The target is a ribbon-helix-helix protein CopG domain-containing protein from Archaea, a family whose members typically bind DNA. The binder is a nanobody of 115 residues, numbered here sequentially along its chain rather than by an antibody scheme.

Target sequence: MVEKLVTISARVKKSQAEEIEKLAYKLGVDKSAVVRELLAIGLKRKKLEEALNLVRERKVTIWKAAEIAGVSYRELLEMLKAYNTPFPLSKEELKVELEEILSS

Starting nanobody: QVQLVESGGALVQPGGSLRLSCAASGFLLFTIAMRWYRQAPGKEREWVAGMLLQTGRTSYEDSVKGRFTISRDDARNTVYLQMNSLKPEDTAVYYCNVYLSGDYWGQGTQVTVSS

This is the structural model for those sequences.
Amino acid sequence: MVEKLVTISARVKKSQAEEIEKLAYKLGVDKSAVVRELLAIGLKRKKLEEALNLVRERKVTIWKAAEIAGVSYRELLEMLKAYNTPFPLSKEELKVELEEILSS
Amino acid sequence: QVQLVESGGALVQPGGSLRLSCAASGFLLFTIAMRWYRQAPGKEREWVAGMLLQTGRTSYEDSVKGRFTISRDDARNTVYLQMNSLKPEDTAVYYCNVYLSGDYWGQGTQVTVSS
Repeated sequence: MVEKLVTISARVKKSQAEEIEKLAYKLGVDKSAVVRELLAIGLKRKKLEEALNLVRERKVTIWKAAEIAGVSYRELLEMLKAYNTPFPLSKEELKVELEEILSS
Repeated sequence: QVQLVESGGALVQPGGSLRLSCAASGFLLFTIAMRWYRQAPGKEREWVAGMLLQTGRTSYEDSVKGRFTISRDDARNTVYLQMNSLKPEDTAVYYCNVYLSGDYWGQGTQVTVSS
């Protein structure tokens, strides 16, 4: 079933409106399509970050975190995998960073 | 890191059909669009078709409307370009593009339409 569209209104900065117009031209769609796409991305990111926090706190399983946040299990796994990027600091550099954090 | 691999380019006769695939890998979760471009010999690369990945909105260059269809796999890591009623003018190297934080390009796949 196709979800009904509704109107919300917001004033945006002139620079944002110009960026939206440039994207619409680049992507071959109207400005409303760009706004809807960017809003969908922003809301998805917010939900996935909430699910990620639930998993990191070990309060729920990955499956349950995705259910609570209303996001796809596969997308949450992709997010978790991306956040496992190896840390580039040496042991000595990490130790210094941790000591500064703990002494403040 | 985003990597794109196009496939499916071939030599076909005028009026024939061909389906191109673009397999994307890397962190793609918040990709804005996947697009197809083409470049004929001696010409600049031109936009052909695109899809906004979160909402599914498609768009096409006028000369391919009704003949080409962009679609994607449910897994959202592969998009296709179905090309029907091919003409010699469609001969080009076809490039997949991902628009995320910037443009990412594949190596291209050759389509030749020859009478």

The structures and the rankings below all come from computation; nothing has been measured, and whether any of these designs binds is unknown.

In the starting model the nanobody lies across target helices and the short loop G28-V29-D30. Binder CDR1 covers one side: F27, L29 and F30 pack among target residues I41, K44, R45, L48, E75, E78, M79 and A82, while R35 reaches K26 and L27. In CDR2, L52 packs on target L27, V29, A33 and E37, its neighbors L53, Q54 and T55 make backbone hydrogen bonds to E37, and R57 forms a salt bridge with D30. In CDR3, Y99 packs on L23 and K26, and D103 pairs with K26. This design is the first incumbent.

### Round 1: F30L

The substitution F30L, in CDR1, is disfavored by the calculation, and the incumbent stays. F30 packs on target I41, K44, R45, L48 and M79; L30 keeps the first three but loses L48 and M79. The smaller, non-aromatic side chain probably covers too little of this patch.

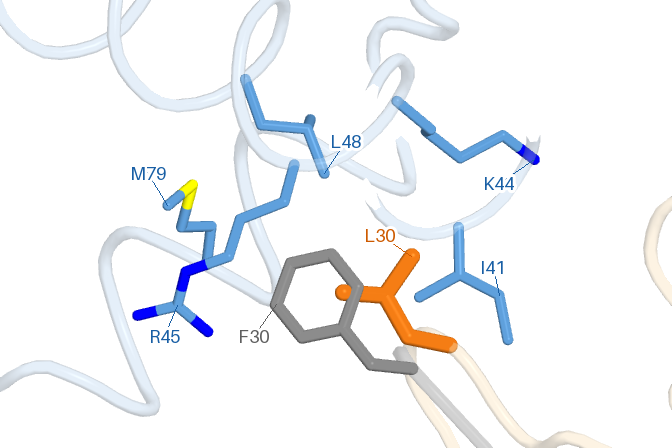
Close-up of F30L, with the old side chain gray, the new one orange and target residues I41, K44, R45, L48 and M79 blue. Only one of the repeated predictions is pictured each time, with dashes for its possible hydrogen bonds; only those that persist from model to model count as bonds in the text.

### Round 2: L52W

L52W, in CDR2, ranks far lower than the incumbent, which is retained. L52 packs on target L27, V29, A33 and E37. With W52 the model finds no placement it can trust, so there are no new contacts to read. Tryptophan's bulk may simply be too much for this site.

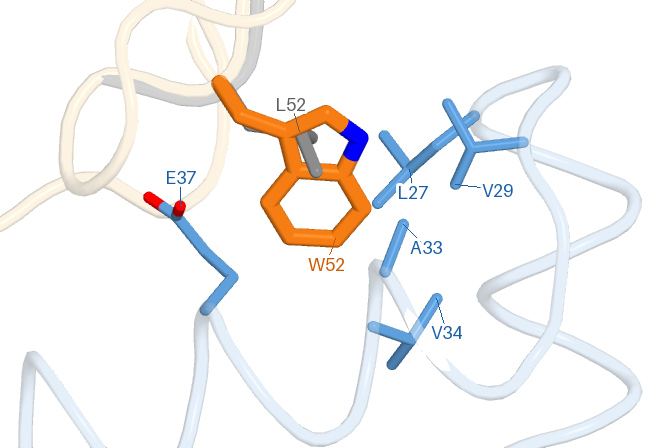
Close-up of L52W, the variant laid onto the earlier design's pose, with target residues L27, V29, A33, V34 and E37.

### Round 3: L52F

At the same position, L52F is expected to hurt, though less severely than tryptophan did, and the incumbent holds. F52 keeps all of leucine's contacts and adds target V34. Nearby, however, binder R57 no longer packs on target V29, and S59 loses its hydrogen bond to the backbone of L27. A larger ring may disturb its neighbors more than its extra contact repays.

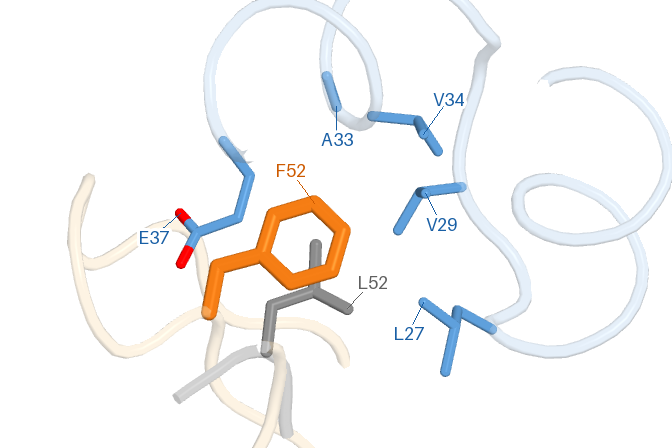
Close-up of L52F, with target residues L27, V29, A33, V34 and E37.

### Round 4: F27P

F27P, at the start of CDR1, ranks level with the incumbent and is not carried forward. F27 packs on target M79 and A82; P27 keeps only A82. Elsewhere, binder L29 gains packing on K44 and V71, while T55 loses its packing on E37. These gains and losses may roughly cancel.

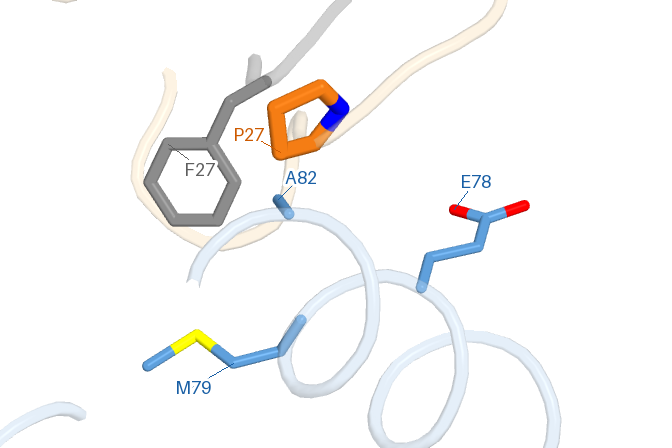
Close-up of F27P, with target residues E78, M79 and A82.

### Round 5: L29V

L29V, in CDR1, is favored by the calculation and becomes the incumbent. L29 packs on target L48, E75, E78 and M79. V29 keeps E75 and E78, gives up the other two, and makes a backbone hydrogen bond to K44. Binder F27 also comes to pack on E78, though T55 loses packing on E37. The new hydrogen bond may offset the smaller side chain's lost contacts.

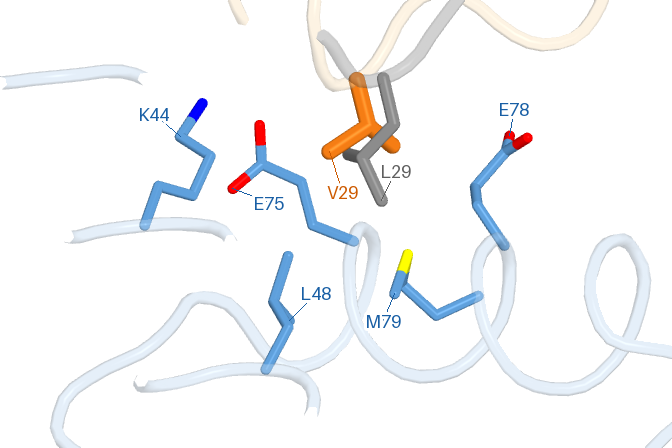
Close-up of L29V, with target residues K44, L48, E75, E78 and M79.

### Round 6: S59R

S59R, at the far end of CDR2, is strongly disfavored, so the L29V design remains the incumbent. There S59 makes only slight contact with target L27, G28 and V29. R59 leaves the model without a dependable pose. A long, charged side chain is probably a poor substitute for a small polar one here.

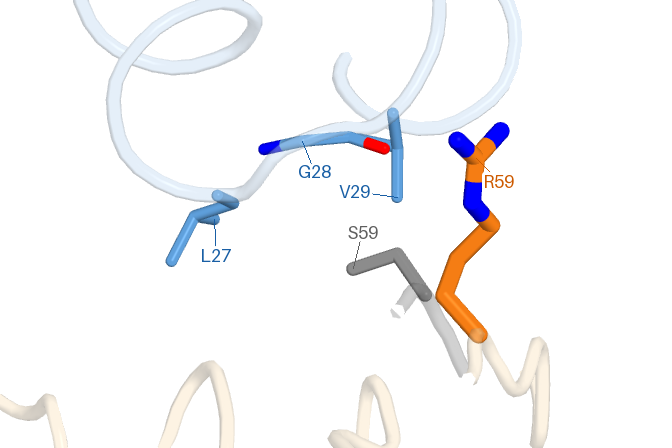
Close-up of S59R, with target residues L27, G28 and V29.

### Round 7: L53I

L53I, in CDR2, ranks higher and is carried forward, joining L29V in the incumbent. The contact itself does not change: residue 53 makes a backbone hydrogen bond to target E37 both before and after. The listed contacts therefore do not explain the gain.

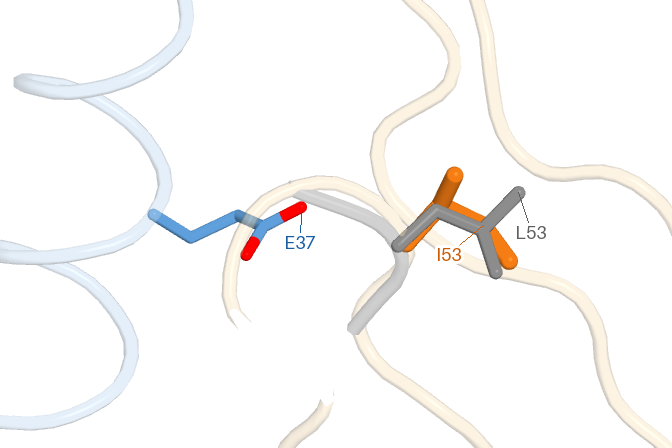
Close-up of L53I, with target residue E37.

### Round 8: R57N

R57N, also in CDR2, makes no clear difference to the ranking, and the incumbent is kept. R57 packs on target V29 and A33 and forms a salt bridge with D30, but it also sits near the like-charged R36. N57 only grazes V29 and A33, and binder L52 loses its packing on L27. Losing the salt bridge may be offset by relief from the repulsion of R36.

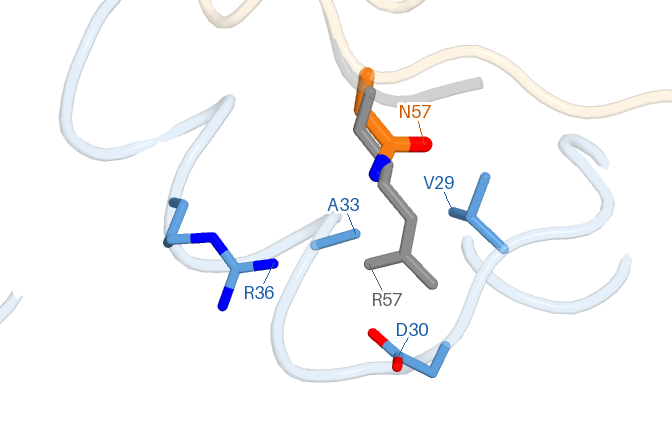
Close-up of R57N, with target residues V29, D30, A33 and R36.

### Round 9: R35S

R35S, at the end of CDR1, is expected to help, and the incumbent now carries L29V, L53I and R35S. R35 packs on target L27 and hydrogen-bonds to the backbone of K26, yet its positive charge lies close to that lysine's own. S35 has no lasting contact with the target, while framework residue W47 gains packing on G28. Removing the like charge is a plausible source of the benefit.

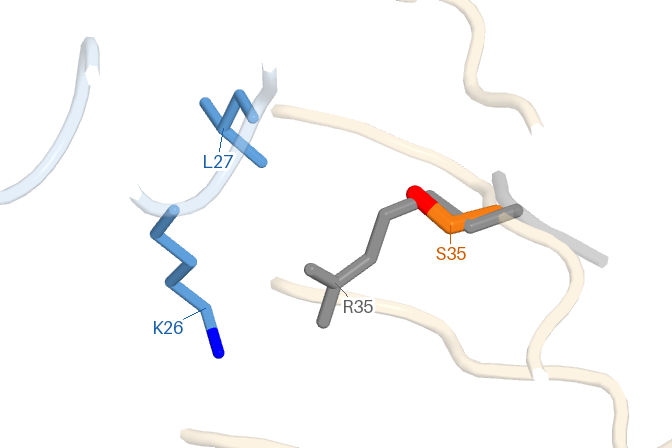
Close-up of R35S, with target residues K26 and L27.

### Round 10: F30S

Returning to position 30, F30S ranks far lower, and the incumbent is unchanged. The phenylalanine's packing on target I41, K44, R45, L48 and M79 shrinks to light touches on I41, R45 and Y83. Binder F27 also loses M79 and A82, and binder V29 loses E75, while Q54 gains A40. A small polar side chain probably cannot fill the space left by the aromatic ring.

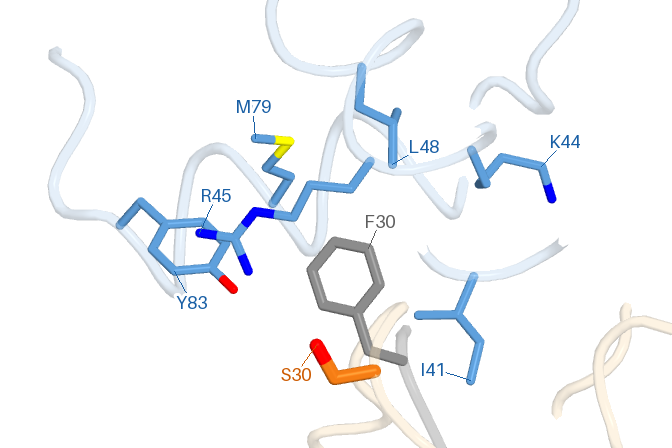
Close-up of F30S, with target residues I41, K44, R45, L48, M79 and Y83.

### Round 11: T31N

T31N, in CDR1, leaves the ranking essentially where it was, and the incumbent stays. Both side chains only brush target E37 and I41. Binder V29 gains a backbone hydrogen bond to K44, without a clear benefit overall. One small polar residue replaces another at the edge of the contact, so little change is unsurprising.

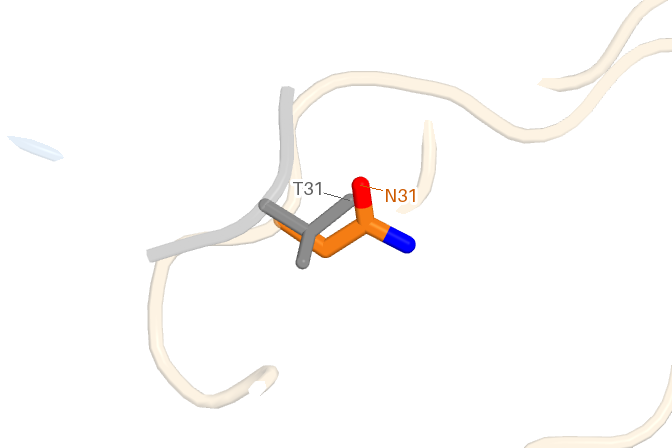
Close-up of T31N, where no target residue is close enough to be drawn.

### Round 12: V29P

V29P, at the CDR1 position altered in round 5, is disfavored, and the incumbent keeps its valine. Binder V29 packs on target E75 and E78. P29 loses both, though it makes a backbone hydrogen bond to K44. That bond does not seem to make up for the missing side-chain packing.

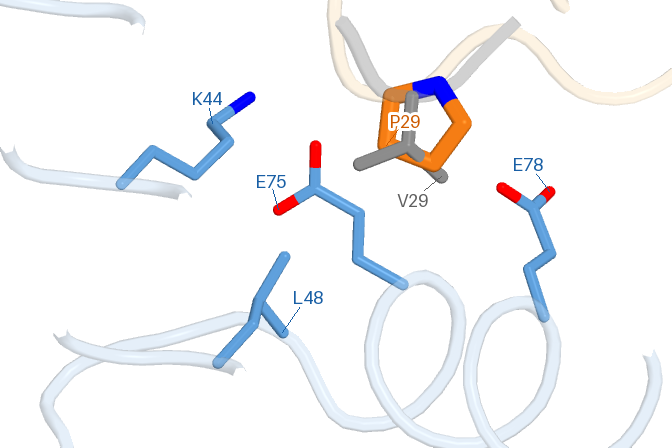
Close-up of V29P, with target residues K44, L48, E75 and E78.

### Round 13: L52W

L52W is tried again, now on the altered incumbent, and is again expected to hurt badly; the leucine stays. L52 still packs on target L27, V29, A33 and E37, and W52 still yields no reliable pose. The substitutions gathered since round 2 have not made the site tolerant of tryptophan, which again suggests a limit on size.

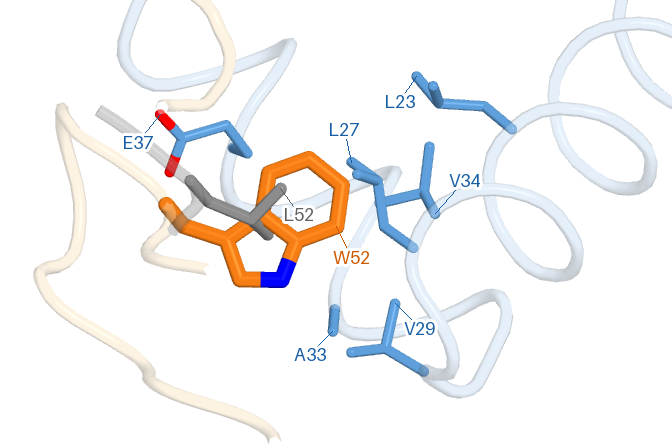
Close-up of L52W, with target residues L23, L27, V29, A33, V34 and E37.

### Round 14: L52F

L52F also returns, and once more it ranks lower, leaving the incumbent in place. F52 retains every contact of L52 and adds target V34, this time with no listed loss elsewhere. More contact is evidently not enough; a strained fit for the larger ring is possible, but the contacts do not show it.

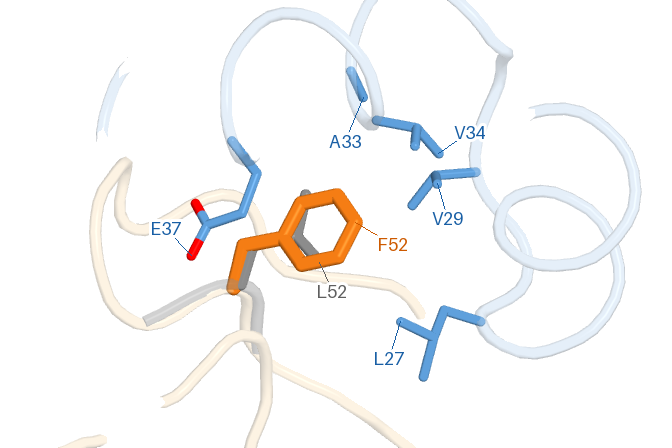
Close-up of L52F, with target residues L27, V29, A33, V34 and E37.

### Round 15: L52K

L52K is strongly disfavored, and the incumbent remains. In place of leucine's packing on target L27, V29, A33 and E37, K52 gives no pose that the model supports. Although E37 is acidic, the other three neighbors are hydrophobic, and a charged side chain is likely to be costly among them.

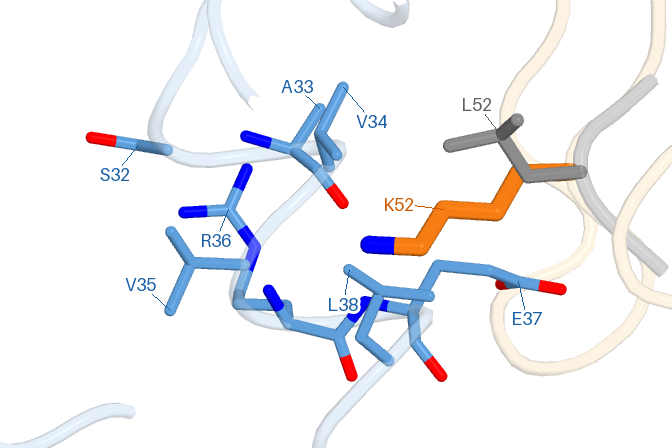
Close-up of L52K, the variant laid onto the earlier design's pose, with target residues S32, A33, V34, V35, R36, E37 and L38.

### Round 16: I32L

I32L, in CDR1, is neither favored nor disfavored, and the incumbent keeps isoleucine. I32 packs on target L38 and I41; L32 keeps I41 and exchanges L38 for E37. The two side chains are similar in size and equally hydrophobic, which fits the even result.

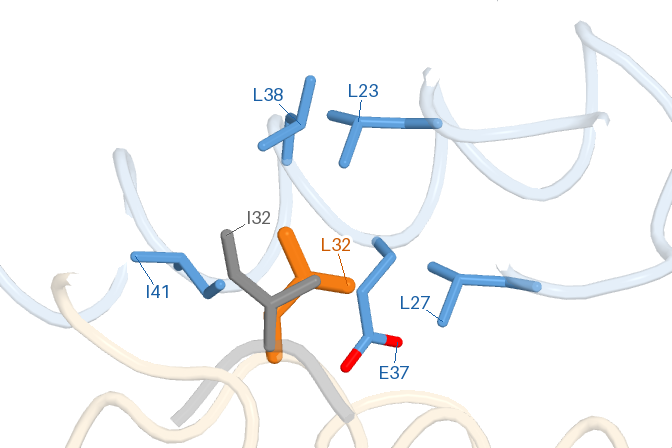
Close-up of I32L, with target residues L23, L27, E37, L38 and I41.

### Round 17: S59Q

S59Q, in CDR2, is expected to hurt, so serine is retained. In this incumbent the S59 side chain hydrogen-bonds to the backbone of target L27. Q59 loses that bond and packs on G28 and V29 instead. As with arginine in round 6, a longer side chain seems a poor match for this spot.

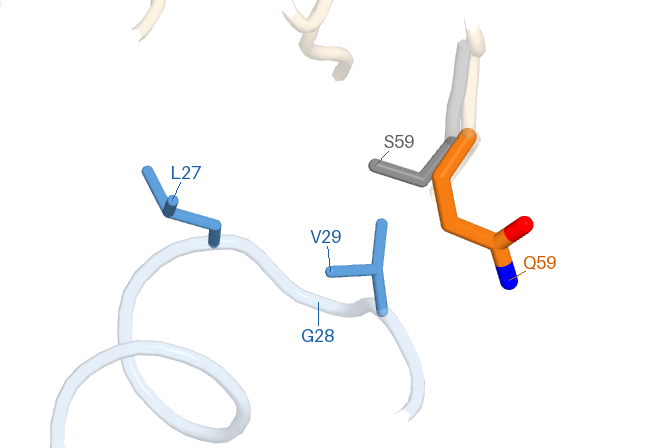
Close-up of S59Q, with target residues L27, G28 and V29.

### Round 18: Y99V

Y99V, in CDR3, ranks about even with the incumbent, which is kept. Y99 packs on target L23 and K26, whereas V99 only skims K26 and L27. Binder V29 gains a backbone hydrogen bond to K44, which may compensate in part. The aromatic ring appears to add little here.

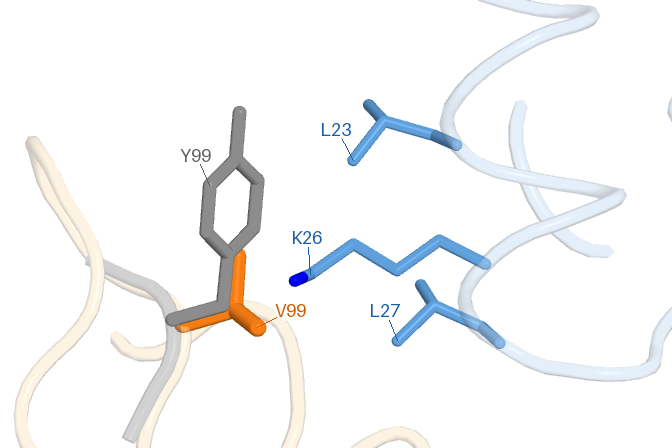
Close-up of Y99V, with target residues L23, K26 and L27.

### Round 19: L52G

L52G is predicted to be far worse, and the incumbent stands. G52 keeps only a faint touch on target E37, losing L27, V29 and A33. Binder R57 also loses its packing on target V29 and its salt bridge with D30, while Q54 gains A40. With no side chain, glycine leaves this hydrophobic site largely uncovered.

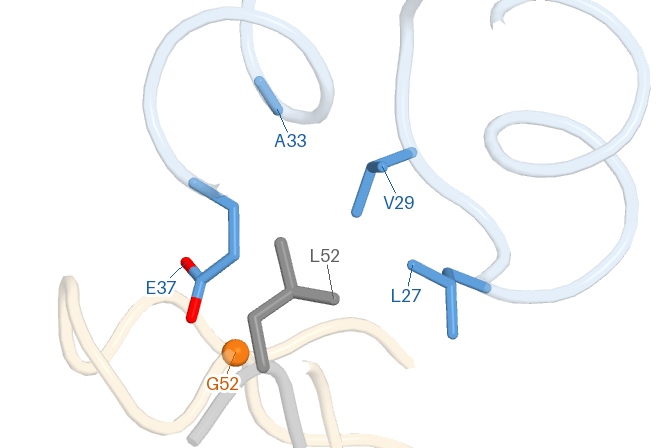
Close-up of L52G, with target residues L27, V29, A33 and E37.

### The final design and what this target wants

The best design is the starting nanobody with L29V + L53I + R35S. It ranks far higher than the start, and its modelled interface is confident.

Final nanobody: QVQLVESGGALVQPGGSLRLSCAASGFLVFTIAMSWYRQAPGKEREWVAGMLIQTGRTSYEDSVKGRFTISRDDARNTVYLQMNSLKPEDTAVYYCNVYLSGDYWGQGTQVTVSS

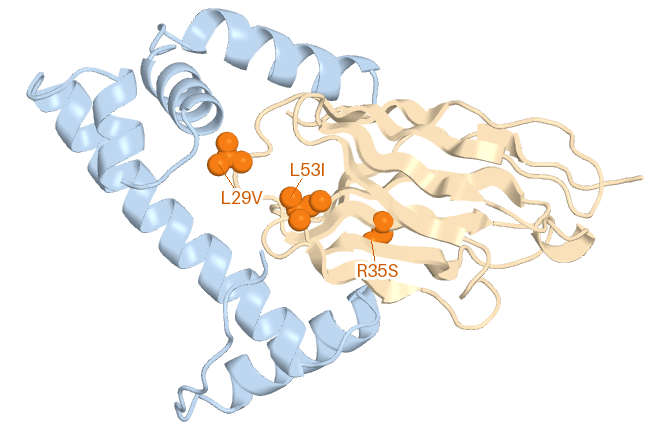
The whole final complex, with the target pale blue, the binder pale orange and the side chains that differ from the start shown as orange spheres.

The predictions favor a hydrophobic core at two binder positions. Position 52 wants leucine, facing target L27, V29, A33 and E37: glycine is too small, lysine brings charge, and phenylalanine and tryptophan both rank lower, probably because of their size. Position 30 wants phenylalanine against I41, K44, R45, L48 and M79, since leucine loses ground and serine loses far more.

Around that core, position 29 favors valine over leucine, and proline, which loses the packing on E75 and E78, is best avoided. Position 59 favors small, polar serine near L27, and longer arginine or glutamine should be avoided. At position 35, beside K26, serine outranks arginine, which argues against placing positive charge there. Isoleucine is favored at position 53, for reasons the contacts do not reveal.

Positions 27, 31, 32, 57 and 99 each tolerate the one substitution tried, so their contacts, including the salt bridge from R57 to D30, look less decisive. The backbone hydrogen bonds to E37 and the pairing of D103 with K26 persist in the final model, but no round tests them directly. The broader lesson is that fit and compatible charge seem to matter more to the predicted ranking than the number of residues touched.